# Substitutions in a minibinder against a bacterial DNA methyltransferase

The target is a bacterial methylated-DNA--[protein]-cysteine S-methyltransferase.

Target sequence: MPVQAPTPLGEQHAASGYALFPTAIGHCGIAWQGALLVGVQLPEDTGEAQTRARMQRRFPQLAECAMPPQVAAWAARVVATLQGARDDLCDVPLALDTVPPFNARVYALARRIPPGKTMTYGEMAAQLGEPGAARAVGQALGHNPFAPVVPCHRILAANGKTGGFSAGGGAATKMRMLDIEGAFAHDTLALFAPRD

Starting binder: NEEEDNEDQKEIIENFYKEYKKKAKSKEEKKFYLRIAFFMYTRRYKYIRDKVEKGETTPKHLEKKLENLSLVGKIIKEIVEDIKK

Folding the sequences together gives this model.
Amino acid sequence: MPVQAPTPLGEQHAASGYALFPTAIGHCGIAWQGALLVGVQLPEDTGEAQTRARMQRRFPQLAECAMPPQVAAWAARVVATLQGARDDLCDVPLALDTVPPFNARVYALARRIPPGKTMTYGEMAAQLGEPGAARAVGQALGHNPFAPVVPCHRILAANGKTGGFSAGGGAATKMRMLDIEGAFAHDTLALFAPRD
Amino acid sequence: NEEEDNEDQKEIIENFYKEYKKKAKSKEEKKFYLRIAFFMYTRRYKYIRDKVEKGETTPKHLEKKLENLSLVGKIIKEIVEDIKK
Repeated sequence: MPVQAPTPLGEQHAASGYALFPTAIGHCGIAWQGALLVGVQLPEDTGEAQTRARMQRRFPQLAECAMPPQVAAWAARVVATLQGARDDLCDVPLALDTVPPFNARVYALARRIPPGKTMTYGEMAAQLGEPGAARAVGQALGHNPFAPVVPCHRILAANGKTGGFSAGGGAATKMRMLDIEGAFAHDTLALFAPRD
Repeated sequence: NEEEDNEDQKEIIENFYKEYKKKAKSKEEKKFYLRIAFFMYTRRYKYIRDKVEKGETTPKHLEKKLENLSLVGKIIKEIVEDIKK
């Protein structure tokens, strides 16, 4: 039973739901409950229909509906970041109580990595006070329900191990986001500079 | 362990190459994959250098790391030639 009074008239509580929205890398999904973001779905290699199916599987208790204005603002910021805007999204309110406490600590640290910068799993583990926990950090980032608001694409293995070109193309999405953010550095761009 | 890590690295590099061959049709897409390949090369080189400097590898495992690095280098060369067409 709820233990608090009903929401008074005029209080801004967003309805719960999910919606799809187009971005430069394909159709994403966004899910909300009240004033909190509960998930984002990055596109896979297939189109809008597969993104919708994933949202239905992840959030079987939510209906597809129009985004409230605050959620639409969050989605617009995601769209802009995927076009190259340098917005760290660090103030988007997340439902962190829904994830294991260790994972919430990992996500909070990941959110401090600015666009275009990266960190290794080992470096992240050390900053959490748990040197040697790089594998556990990787597992937490693999279960990230909030990409790219929690920017797991900015955390990499020291030797490129978790740049992850597995089947299904999810690795390409990570690399496209890093490319959009300029993380591949100017040295690579020098190879494409006009010479003749 | 290093043996398992070296085998995982080889598989990652091979999967990257397969994706490039499957998806990189336009010149811009090929340049995107070239940027990735250089990024992989640079990070692997720095990792190997650090391992050698710290004495944290063996000649056997170093040889396998260098073989993996060489594989990325061959892929870079192939992408460059592909762009030139």

All structures and effects on binding described here are computed, not measured.

1. The first variant carries I12D in binder helix 1, where isoleucine rests against target K161. Predicted affinity rises relative to the starting binder, and the variant becomes the parent sequence. The aspartate still touches K161 and hydrogen-bonds to the target's T162 side chain and the backbone of T162 and G163. This loop probably rewards a carboxylate because it offers polar groups that isoleucine cannot satisfy.

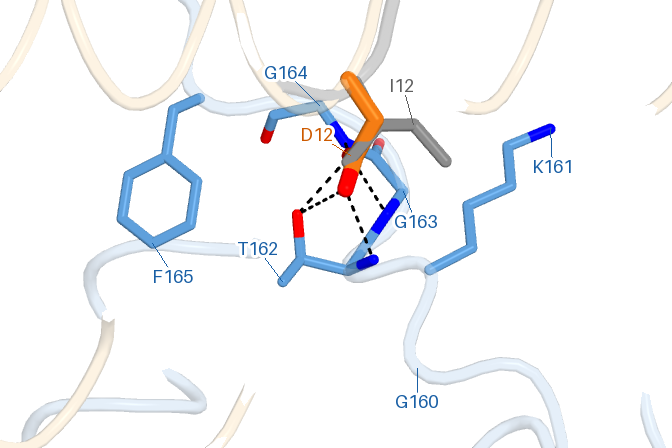
I12D beside target K161, T162 and G163, with the old side chain gray, the new one orange and target residues blue. Throughout, dashed lines are the polar contacts of just the one model drawn; the text counts only contacts that most of the models share.

2. N15D/F38Q changes an asparagine that grazes target F165 and a helix 2 phenylalanine that grazes target A185 and T188. Modelled binding improves, and both substitutions are kept. Binder D15 settles against F165, while Q38 has no lasting partner. The closer fit at position 15 may help, but neither substitution is tested alone.

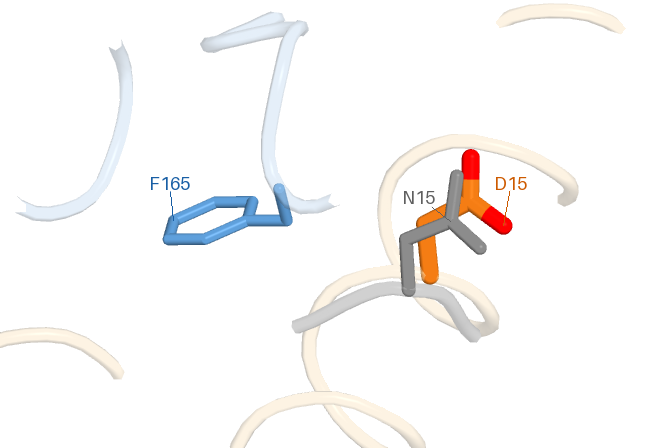
N15D beside target F165.

3. D12E lengthens the aspartate that hydrogen-bonds to target T162 and G163. The predicted affinity trails that of the parent sequence, so aspartate stays. Glutamate keeps the bonds to T162 but loses the one to G163, and binder Q9 lets go of target N159. Since the charge is the same, the shorter side chain seems to fit this loop better.

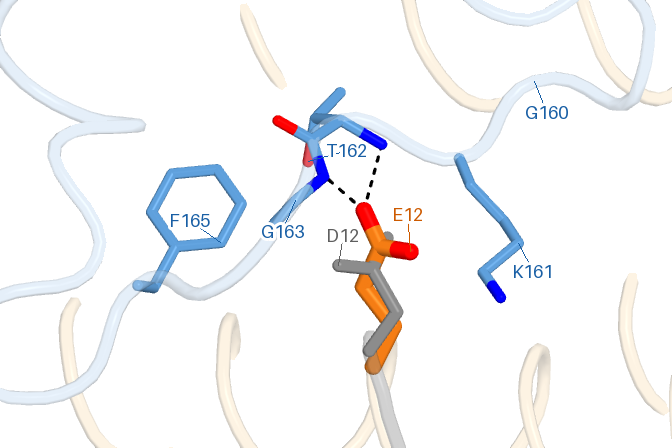
D12E beside target K161, T162 and G163.

4. R43L/R44N/Y47L alters helix 2, where R43 contacts target L156, A157 and D187, R44 hydrogen-bonds to the target's G160 backbone, and Y47 lies against target A158 and N159. With these substitutions, the binder's hold is expected to loosen, and they are dropped. L43 now touches G160, while N44 and L47 meet N159. Losing R43's salt bridge to D187 and its bond to the A157 backbone may contribute.

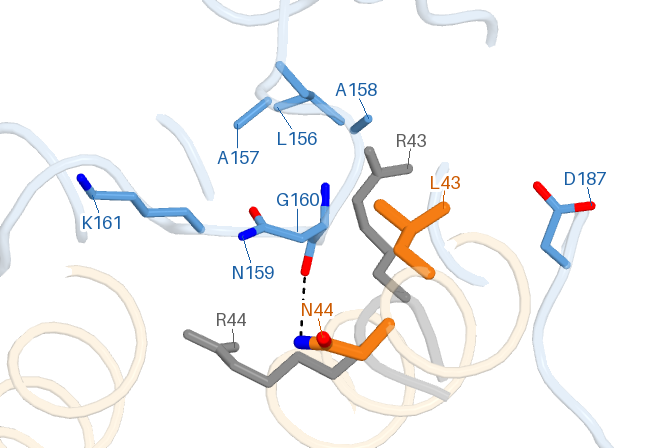
R43L and R44N near target L156 to K161 and D187.

5. F32Y/R35M replaces a helix 2 phenylalanine nestled against target M175, R176 and D179, and an arginine that pairs with D179 and touches target F184. The variant is predicted to bind far less avidly than the parent sequence and is discarded. No reliable bound structure emerges. Removing the salt bridge or adding a hydroxyl to a packed ring could each be costly.

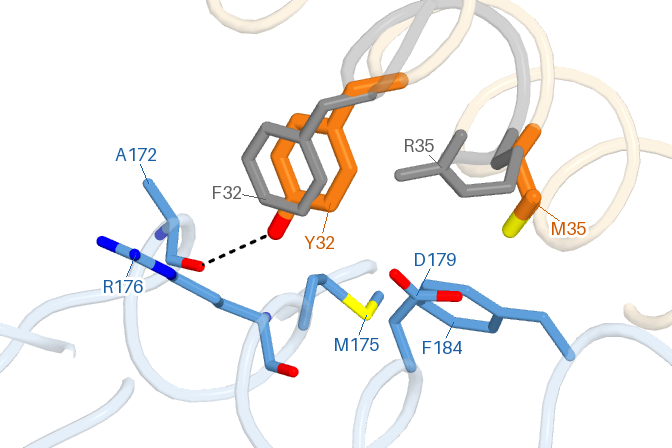
F32Y and R35M with target M175, R176, D179 and F184.

6. K46T removes a helix 2 lysine that forms a salt bridge with target D187. Computed affinity stays about level, and the parent sequence is retained. Threonine makes no persistent contact with the target, which suggests that this salt bridge adds little.

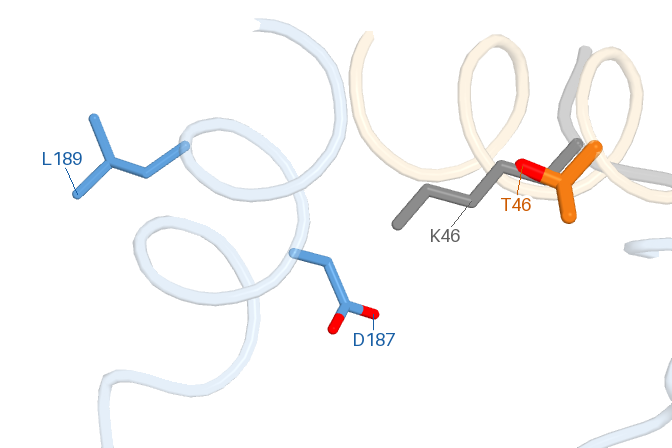
K46T near target D187 and L189.

7. T42V/R44Q/K46R changes two helix 2 residues that contact target D187, along with R44, which bonds to the target's G160 backbone. Predicted binding is essentially unchanged, and the variant is not adopted. V42 and R46 lack stable contacts, and Q44 only brushes target N159. The old contacts may be dispensable, or offset by new packing of binder M40 and R43 against target T162 and G160, respectively.

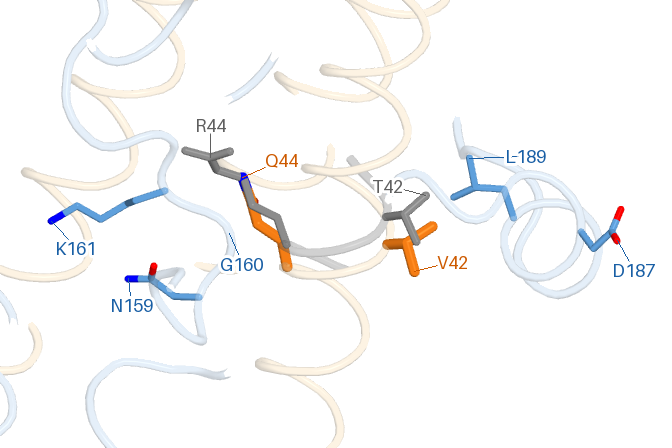
T42V and R44Q near target N159, G160 and D187.

8. D8S/F16P/E19D alters helix 1, where D8 grazes target K161 and both F16 and E19 rest on target F165. The computed affinity falls far short of the parent sequence's, and the variant is rejected. The binder shifts: P16 meets target T162, A171, A172 and M175, S8 brushes target A157, D19 disengages, and D12 loses its bonds to the target backbone. Proline may distort the helix as well as removing a ring, though its effect is not isolated.

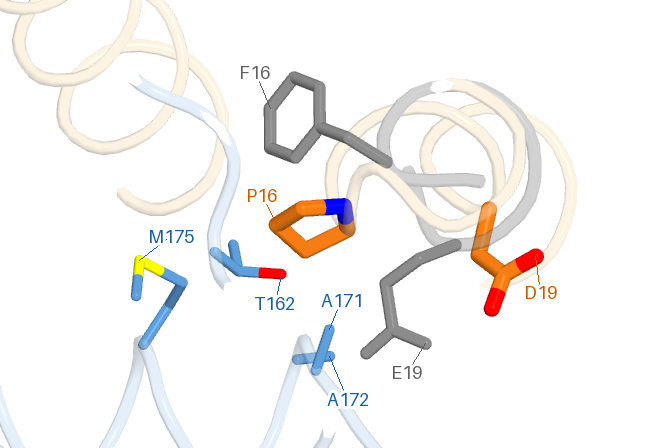
F16P and E19D near target T162, A171, A172 and M175, with the old binder laid onto the new pose.

9. R35H/F39K/R44H replaces the arginines that bond to target D179 and G160, and a helix 2 phenylalanine surrounded by target L156, M175, F184 and D187. The binder's hold is predicted to loosen sharply, so the parent sequence stands. The complex cannot be modelled with confidence. Plausible causes include placing a charge in a largely hydrophobic patch and giving up the D179 salt bridge.

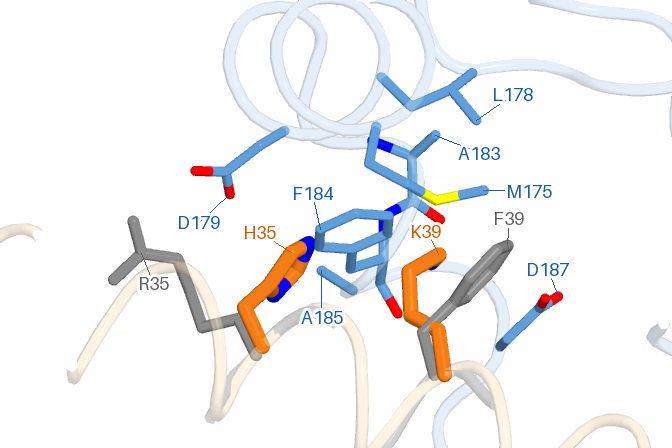
F39K and R35H near target M175, D179 and F184, with the variant laid onto the earlier design's pose.

10. In D8E/I36V/Q38K, the original aspartate grazes target K161, the isoleucine sits against target M175 and F184, and the glutamine has no regular partner. The variant is expected to bind more avidly than the parent sequence and takes its place. E8 forms a salt bridge with K161, V36 keeps the isoleucine's partners, and K38 reaches target F192. Binder D15 also gains hydrogen bonds to target F165 and S166. Longer reach at positions 8 and 38 may explain the gain, but the credit cannot be divided.

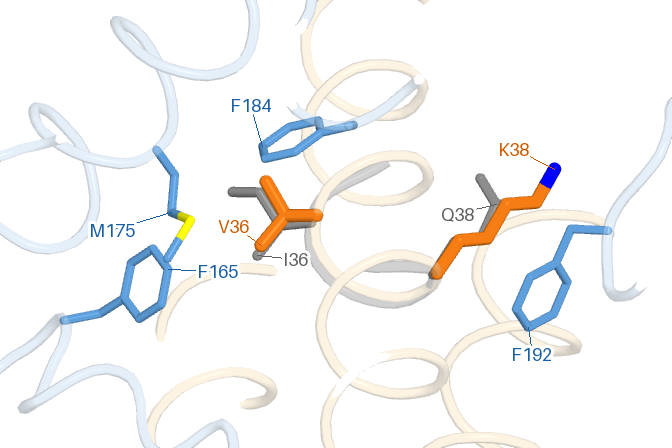
I36V and Q38K near target M175, F184 and F192.

11. F16I exchanges the helix 1 ring that lies against target F165 for a branched side chain. Predicted affinity falls, and phenylalanine stays. Isoleucine only skims target T162, and binder D15 loses its bonds to the target backbone at F165 and S166. Contact between the two rings may help align this part of the helix with the loop.

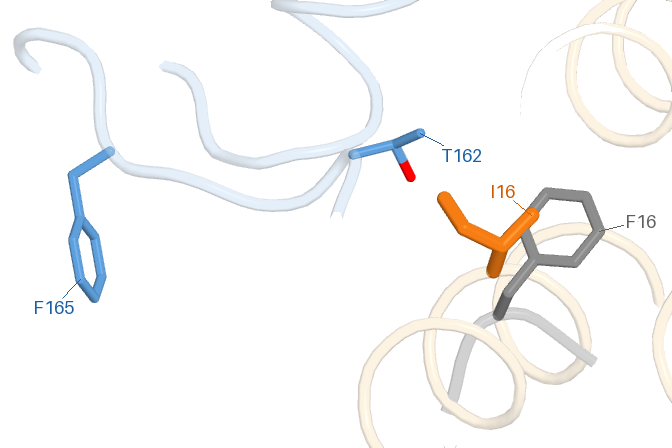
F16I near target T162 and F165.

12. D5H/R35S replaces a helix 1 aspartate hydrogen-bonded to target N159 and the arginine paired with target D179. Modelled binding is impaired, and neither substitution is kept. H5 loses touch with the target, while S35 still contacts target F184 but forms no salt bridge. Either lost polar interaction could be responsible.

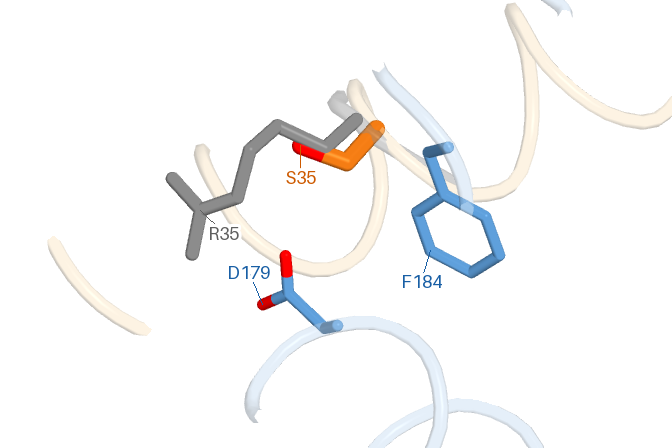
R35S beside target D179 and F184.

13. D15E/K38L changes the aspartate bonded to target F165 and S166 and the lysine lying on target F192. The expected affinity trails that of the parent sequence, which is retained. E15 makes only glancing contact with target G164 to S166, and L38 rests on target T188 instead of F192. As at position 12, glutamate may be too long for the loop's hydrogen bonds, although K38L could also contribute.

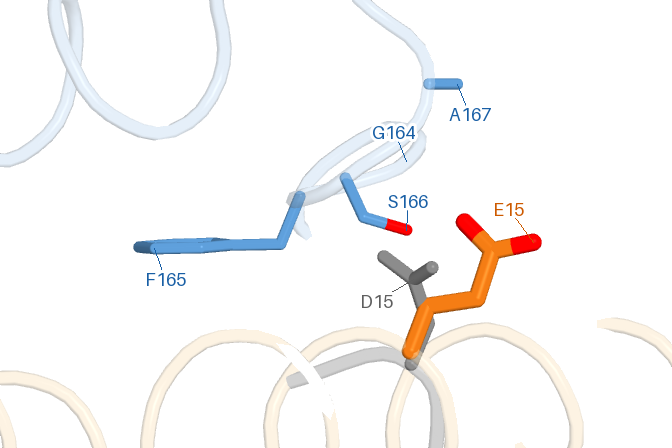
D15E beside target G164, F165 and S166.

14. I76V shortens a helix 3 residue that has no sustained contact with the target. With valine present, the binder's grip is predicted to stay much the same, and the substitution is not carried forward. V76 only grazes target F192, so this position is probably too peripheral for one methyl group to matter.

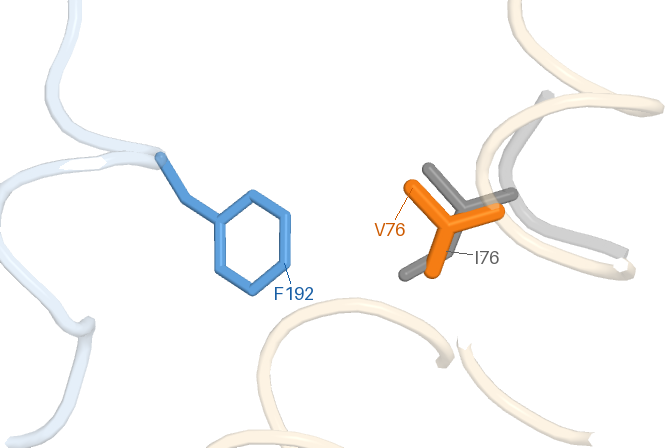
I76V near target F192.

15. F32N/F39W changes two helix 2 rings, the first against target M175, R176 and D179, the second against target L156, M175 and F184. The variant is predicted to bind much less avidly than the parent sequence and is set aside. N32 scarcely reaches R176, whereas W39 keeps the old partners and adds target G160. Binder D15 also loses its hydrogen bonds to the target. Lost packing at position 32 is a likely cause, though tryptophan's bulk may also disturb the fit.

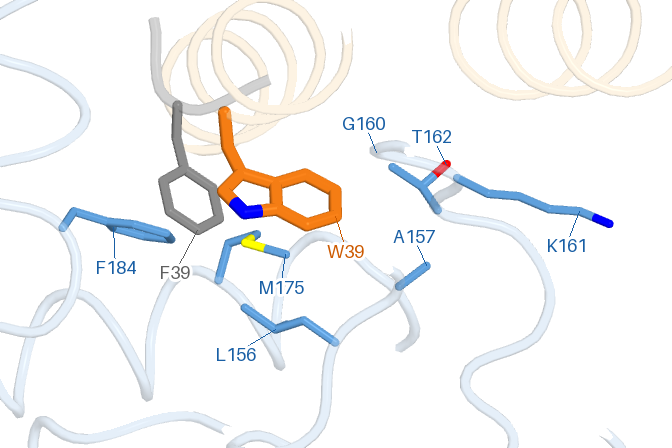
F39W among target L156, G160, M175 and F184.

16. F16Y adds a hydroxyl to the ring that contacts target F165. Computed affinity stays roughly level, and the parent sequence is kept. Tyrosine preserves the F165 contact that isoleucine loses, supporting the inference that an aromatic ring is what counts here.

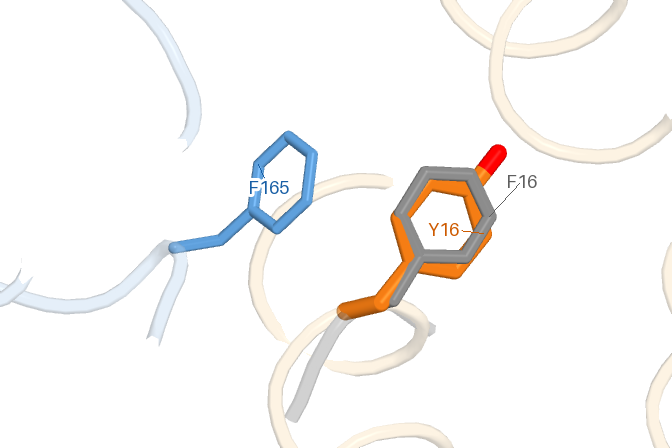
F16Y beside target F165.

The best design overall is variant 10, which differs from the start by D8E/I12D/N15D/I36V/F38K. It is predicted to bind far better than the starting binder, with a confidently modelled interface.

Final binder: NEEEDNEEQKEDIEDFYKEYKKKAKSKEEKKFYLRVAKFMYTRRYKYIRDKVEKGETTPKHLEKKLENLSLVGKIIKEIVEDIKK

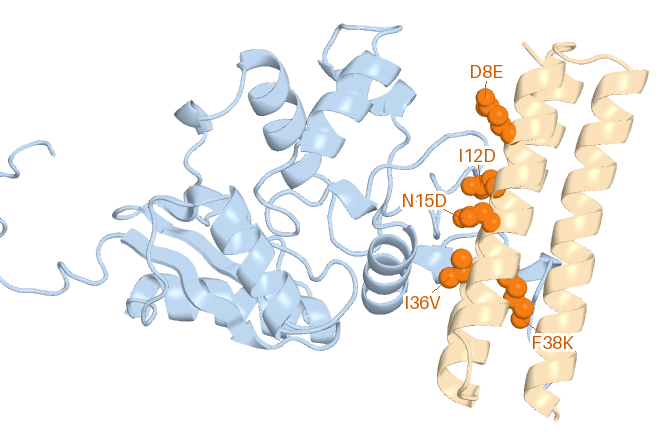
The final complex, with the target pale blue, the binder pale orange and side chains that differ from the start as orange spheres.

Along the target loop from N159 to S166, the predictions favor acidic helix 1 side chains of suitable length. Aspartate at binder position 12 is the clearest case, outperforming both isoleucine and glutamate. Aspartate at 15 and glutamate at 8 are also favored, though only tested alongside other substitutions. Position 16 does best with phenylalanine or tyrosine against target F165.

On binder helix 2, the predictions favor keeping F32 and F39 against the target surface around L156, M175 and F184, with R35 paired to target D179. Every variant that alters these binder residues fares worse, although each carries several substitutions. Binder V36 and K38 suit the interface in combination, while positions 42, 44, 46 and, on helix 3, 76 tolerate some change. The predictions argue against lengthening the aspartates at binder positions 12 and 15, removing the ring at 16, placing polar residues at 32 or 39, giving up R35, or replacing R43, R44 and Y47 together.